# Editing an antibody Fv against a Flavobacterium Cro/C1-type domain

A helical lysine stands out on the target, a Cro/C1-type HTH DNA-binding domain-containing protein from Flavobacterium. In the starting model, the antibody's light chain meets it with both charge and backbone hydrogen bonds.

Target sequence: MQSELDNIKETLTERIRILFMEQHNGNKLQFAKKVGCDEKTLRLVFDKNQGMTMNLFFKIAHALKVEPSELIKDLKIDFENDI

Starting Fv: VH: DVQLQESGPSLVKPSQTLSLTCSVTGDSITNIGLSWIRKFPGNRLEYMGYVLSNGKVLYNPSLKSRISITRDTSKNQYYLDLNSVTTEDTATYYCANGDLDYWGQGTLVTVSA VL: DIVLTQSPATLSVTPGNSVSLSCRASQSIREELHWYQQKSHESPRLLIKYADELESGIPSRFRGRGRGTRFRLSINSVETEDFGMYFCQQGIVFPYTFGGGTKLEIK

In silico complex, binder last:
């Protein structure tokens, strides 16, 4: 269901937000520059729960100095829900 | 709905530590961020610190040597300690969630000899 | 720290008239400006986020605009419950900062 997808996205973006706040002390301009995106792009992902492209996802992981697998670790998709 | 309420003494002497509690209901504090903000006489607002949902704190550098923010997840409470206060620390102290759309009612703390 | 300068400091208006409040940032904050209302003996109330996004439950007579360093809050046809303090706040670089406020008062 759409709400299950929204929950997964919210969990992922919260993991990213925590790392961002820890590493960049809440400096959105600095983080956007390191990612290689506009600050508005981060706003849409973090505050509007907008999905991100795989390219953006890898750029974020690179900027945070974490393996992409660590960001998605233990995210569960229930393939049998929504029936 | 999240509800926040500040509590603590209304009068503190200079050089002492100002200690406040923010009690949260309606959600676990492990699910939200929290801000401490104060309003001085004359309507100046100052952002004091931001607590992440994992408990890490970002402090305003202007306060960094004097401020400590902690929490107790079992009591669903946050704690603010401000050391070595002066009369310039007289203000109304608020706690608010990370998005600043839910605020406590505020508590006035007067620092006076 | 990013300095936000609000003007005017006080704005006197007769109910029914419209007003515009200014907030100017010392450097570009893109759209990361938020507006709050604080009435006497109340806590701040979020009105507008991200320069122009009206918060749920806020009357449509409130409107925000701006980008970069210059922002405005407009109130069309001011009502008696609108009198009080208005603050802008930047959310782009920690520590987040507030403007000095504009007091909206009855003529």

Numbering runs sequentially along each chain, not by an antibody scheme. The lysine is target Lys28. The light chain also reaches target Glu39, Arg43 and Asp47, while the heavy chain's CDR-H2 covers the helix around target Met21. All structures and binding changes here are computed, not measured.

## Round 1

Heavy-chain N54K with light-chain Y50L+F94L is a large predicted setback. The original residues rest against target Ile18, Arg43/Asp47 and Gly26, respectively. The variant cannot be placed reliably on the target, and no single edit can be blamed.

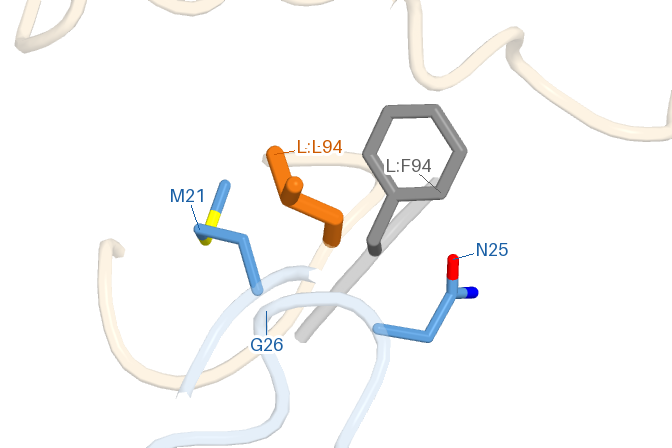
Light-chain F94L, with the old side chain gray, the new one orange, and target Met21, Asn25 and Gly26 blue. Dashes in these pictures mark polar contacts in a single prediction; the text goes by what most predictions agree on, which may be fewer bonds.

## Round 2

The heavy-chain L58S variant is predicted to engage the target far less strongly than the baseline. Leu58 in CDR-H2 lies against target Met21 and Asn25; with serine, no dependable binding mode emerges. A small polar side chain probably leaves the methionine poorly covered.

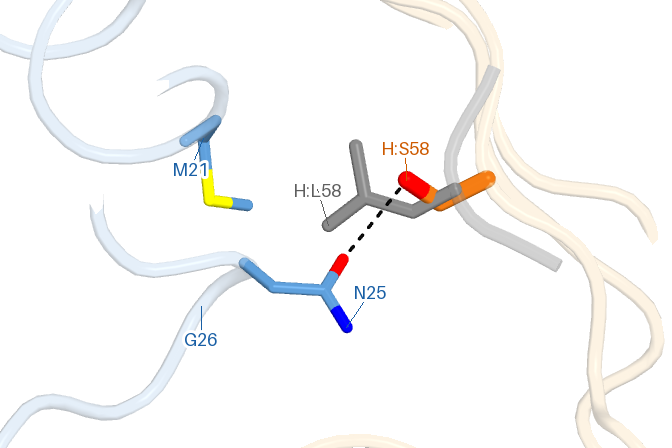
Heavy-chain L58S beside target Met21, Asn25 and Gly26.

## Round 3

For light-chain E32Q, the computed change in binding is a large decrease. Glu32 in CDR-L1 forms a salt bridge with target Lys28, despite sitting near target Glu39. Glutamine keeps the size but drops the charge, and the complex becomes uncertain, suggesting that the bridge outweighs the repulsion.

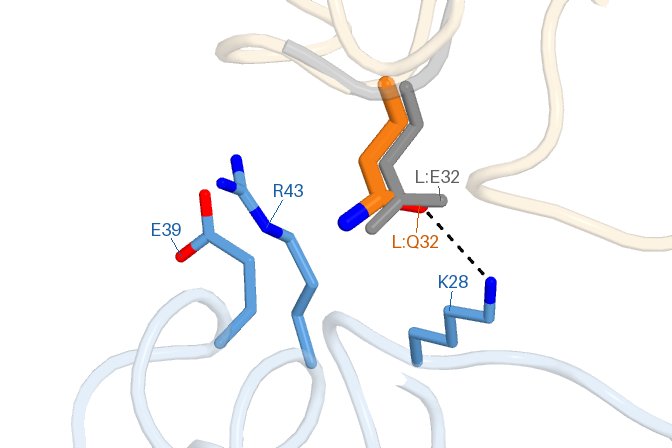
Light-chain E32Q with target Lys28, Glu39 and Arg43.

## Round 4

Light-chain Y50R amounts to a major predicted setback. Tyr50 in CDR-L2 leans on target Arg43 and Asp47 and hydrogen-bonds to the latter. The variant finds no convincing placement, perhaps because it loses the ring and puts positive charge near target Arg43 and Lys48.

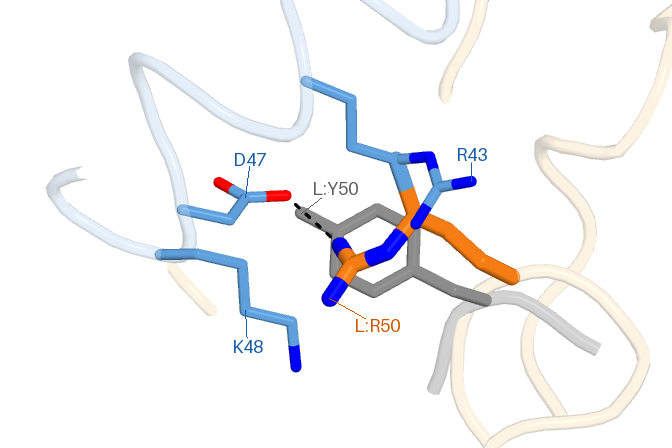
Light-chain Y50R near target Arg43, Asp47 and Lys48.

## Round 5

The heavy-chain N31R variant is predicted to bind more strongly and replaces the starting design as the baseline. Neither residue at this CDR-H1 position holds a steady target contact, although light-chain Glu53 gains a salt bridge with target Arg43. Local contacts do not explain the gain.

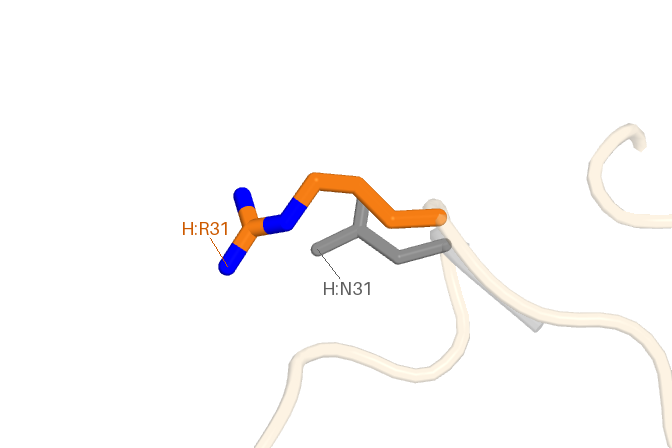
Heavy-chain N31R, with no target residue close enough to draw.

## Round 6

For light-chain R30K+V93I+Y96F, computed binding is about unchanged, and the baseline stays. Lys30 keeps arginine's contact with target Glu39 and adds Leu29, while Ile93 keeps valine's contact with target Asn27 but loses Leu29. Phe96 gives up tyrosine's faint touch on target Met21 and Gly26. Elsewhere, light-chain Ile92 gains packing against target Lys28, and heavy-chain Asn54 loses a hydrogen bond to target Glu22. These shifts may cancel.

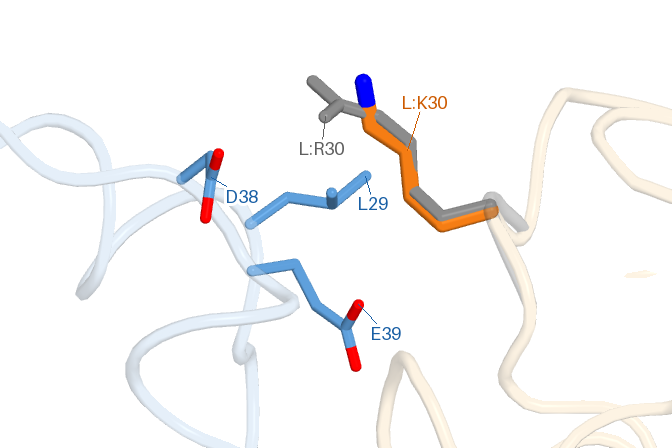
Light-chain R30K with target Leu29, Asp38 and Glu39.

## Round 7

Light-chain E31Q is predicted to be roughly neutral and is not kept. Glu31 sits near the like charge of target Glu39, whereas glutamine only grazes Glu39 and Arg43. Light-chain Arg30 and Ile92 pick up contacts with target Leu29 and Lys28, respectively. Removing this repulsion seems insufficient by itself.

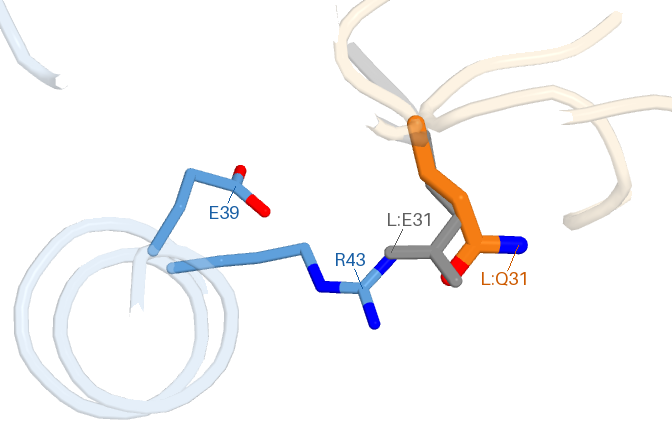
Light-chain E31Q beside target Glu39 and Arg43.

## Round 8

The light-chain R30E+E31Q+E32D variant engages the target more strongly in the prediction and becomes the baseline. Glu30 lies against target Glu39 as arginine did, and Gln31 trades repulsion for a hydrogen bond to target Arg43. The shorter Asp32 preserves the salt bridge to target Lys28, though it loses glutamate's packing and sits near the charge of Glu39. Since E31Q alone is neutral, the gain probably needs at least one neighbouring edit.

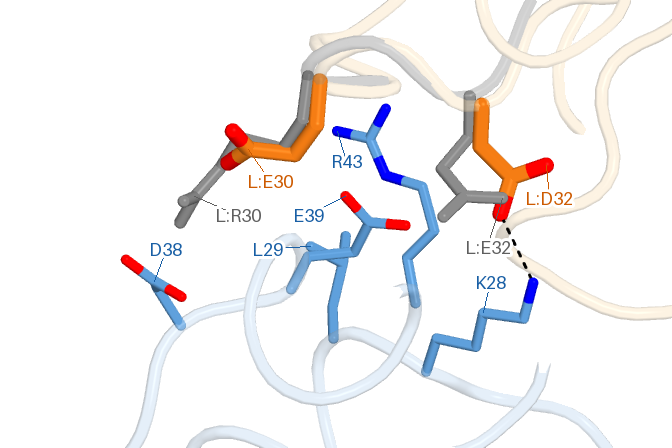
Light-chain R30E+E32D among target Lys28, Leu29, Asp38, Glu39 and Arg43.

## Round 9

With heavy-chain S53D+N54K, computed binding falls sharply. In the baseline, Ser53 hydrogen-bonds to target Glu14, while Asn54 touches target Ile18 and hydrogen-bonds to Glu22. The variant has no trustworthy pose. Aspartate may repel Glu14 and lysine may fit poorly against Ile18, but this round cannot separate them.

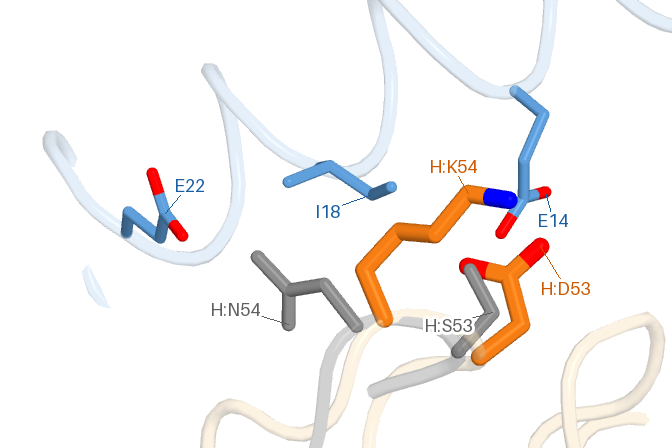
Heavy-chain S53D+N54K laid onto the earlier design's pose, with target Glu14, Ile18 and Glu22.

## Round 10

Heavy-chain L34W+K56G is a predicted improvement and is carried forward. Position 34 in CDR-H1 has no stable target contact before or after, and Gly56 surrenders lysine's packing and salt bridge with target Glu22. Meanwhile, heavy-chain Arg31 gains a salt bridge with target Glu10. The loops may settle differently, though neither edit can be credited alone.

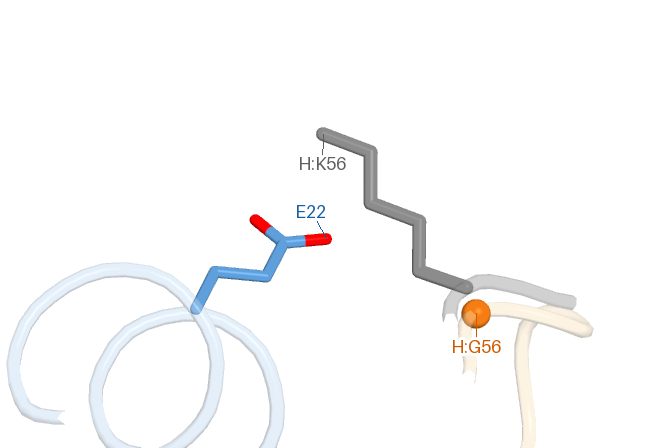
Heavy-chain K56G beside target Glu22.

## Round 11

The light-chain E53D+I92E variant is expected to bind far less strongly than the baseline. Position 53 switches its salt bridge from target Arg43 to Lys48. Glu92 in CDR-L3 retains the backbone hydrogen bond with target Lys28, but loses isoleucine's packing against Lys28 and Leu29 and brings negative charge to Glu39. Light-chain Phe94 also loses its backbone bond with target Gly26. An acid in this nonpolar contact is a plausible cause, though not an isolated one.

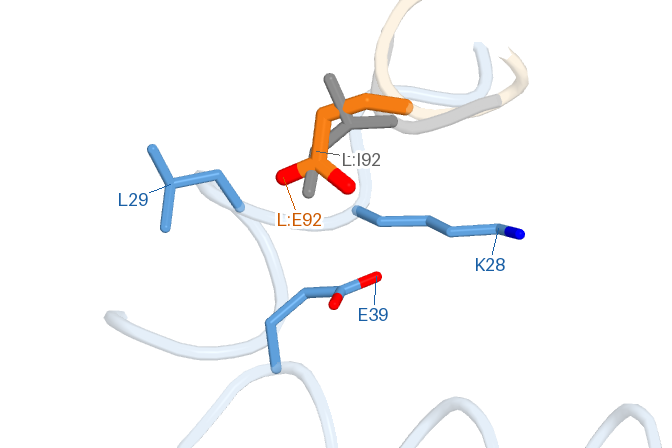
Light-chain I92E with target Lys28, Leu29 and Glu39.

## Round 12

For light-chain I92F+V93I, computed binding increases, and both edits join the baseline. Phe92 keeps the backbone bond to target Lys28 and the packing against Lys28, Leu29 and Glu39. Ile93, like valine, rests on target Asn27. Light-chain Tyr50 gains contact with target Glu39, while heavy-chain Tyr50 leaves target Met21. The larger nonpolar side chains may cover the same surface more fully.

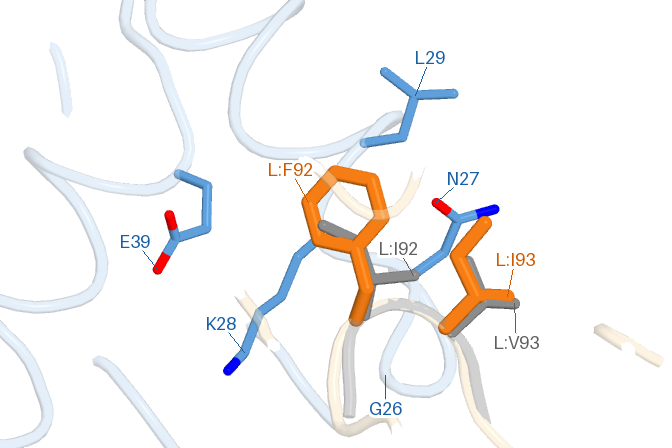
Light-chain I92F+V93I with target Gly26, Asn27, Lys28, Leu29 and Glu39.

## Round 13

Heavy-chain N54K on its own is a severe predicted setback. Asn54 nestles against target Ile18, and lysine leaves the complex without a reliable arrangement. A long, charged side chain seems ill suited here, which may also contribute to the losses in rounds 1 and 9.

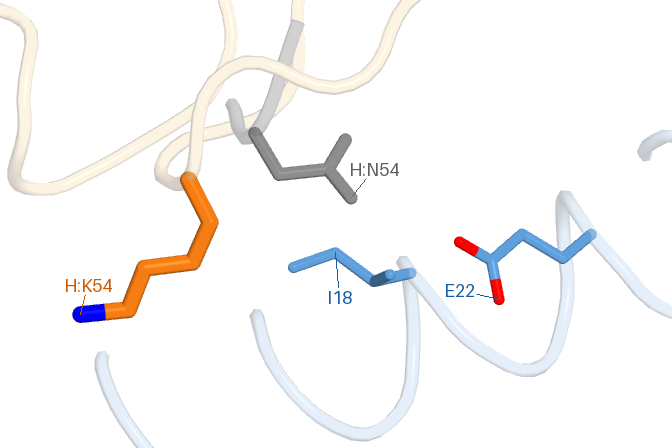
Heavy-chain N54K near target Ile18 and Glu22.

## Round 14

Heavy-chain D99H with light-chain E30R is predicted to engage the target much more weakly than the baseline. In CDR-H3, His99 removes a like charge near target Asp47 but only brushes Arg17 and Asp47. Arg30 still touches target Glu39, without glutamate's hydrogen bond to its backbone.

Heavy-chain Tyr50 and Ser53 gain packing, but heavy-chain Arg31 loses its bridge to target Glu10, light-chain Gln31 its bond to target Arg43, and light-chain Tyr50 its contact with target Glu39. These losses apparently outweigh any relief from repulsion.

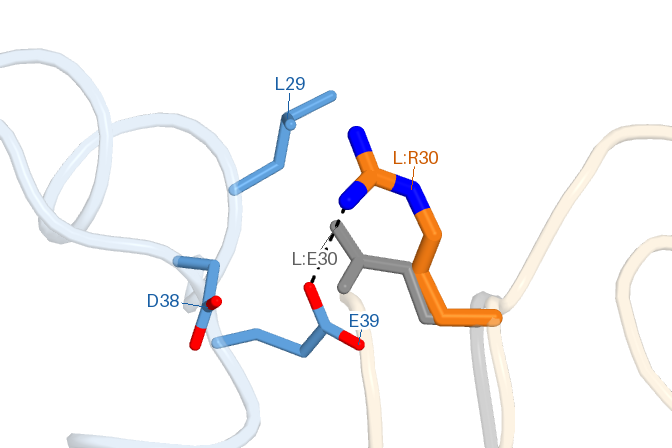
Light-chain E30R with target Leu29, Asp38 and Glu39.

## Round 15

For heavy-chain L52G+L58S with light-chain G91A, the computed change in binding is a steep decrease. Both leucines cover target Met21 in the baseline, and the Gly91 backbone hydrogen-bonds to target Lys28. The variant's placement is too uncertain to assign contacts. Given round 2, L58S could account for the loss, leaving the other edits unresolved.

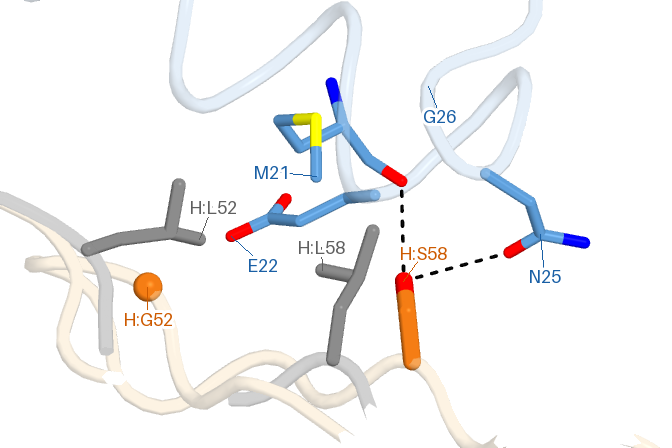
Heavy-chain L52G+L58S with target Met21, Glu22, Asn25 and Gly26.

## The resulting design

The best design is the round 12 baseline, predicted to bind far better than the start, with a confidently modelled interface. It carries heavy-chain N31R+L34W+K56G and light-chain R30E+E31Q+E32D+I92F+V93I.

Final Fv: VH: DVQLQESGPSLVKPSQTLSLTCSVTGDSITRIGWSWIRKFPGNRLEYMGYVLSNGGVLYNPSLKSRISITRDTSKNQYYLDLNSVTTEDTATYYCANGDLDYWGQGTLVTVSA VL: DIVLTQSPATLSVTPGNSVSLSCRASQSIEQDLHWYQQKSHESPRLLIKYADELESGIPSRFRGRGRGTRFRLSINSVETEDFGMYFCQQGFIFPYTFGGGTKLEIK

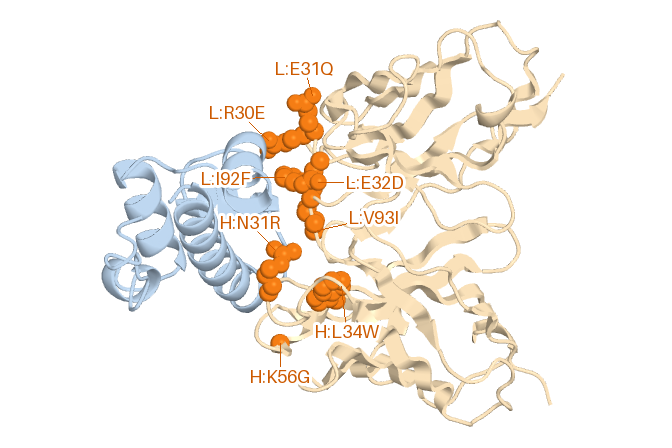
The whole final complex, with the target pale blue, the binder pale orange and side chains that differ from the start as orange spheres.

## What this target wants

Around target Lys28, the predictions favor an acid at light-chain 32, backbone hydrogen bonds from light-chain 91 and 92, and bulky nonpolar side chains at 92 and 93. Along target Glu39, Arg43 and Asp47, they favor light-chain Tyr50, with Glu30 and Gln31 as hydrogen-bonding partners and Glu53 bridging to target Arg43 and Lys48.

On the helix bearing target Met21, they favor heavy-chain Leu58 for nonpolar cover and a compact, neutral Asn54, accompanied by Leu52 and Ser53. Heavy-chain Arg31 helps and ultimately pairs with target Glu10, whereas the salt bridge from heavy-chain 56 appears dispensable, at least alongside Trp34.

Single edits argue against serine at heavy-chain 58, lysine at heavy-chain 54, arginine at light-chain 50 and neutralizing light-chain 32. Combined edits add weaker evidence against acids at heavy-chain 53 and light-chain 92. Nearby like charges are tolerated in these models, and removing them does not appear worth losing a salt bridge or hydrogen bond.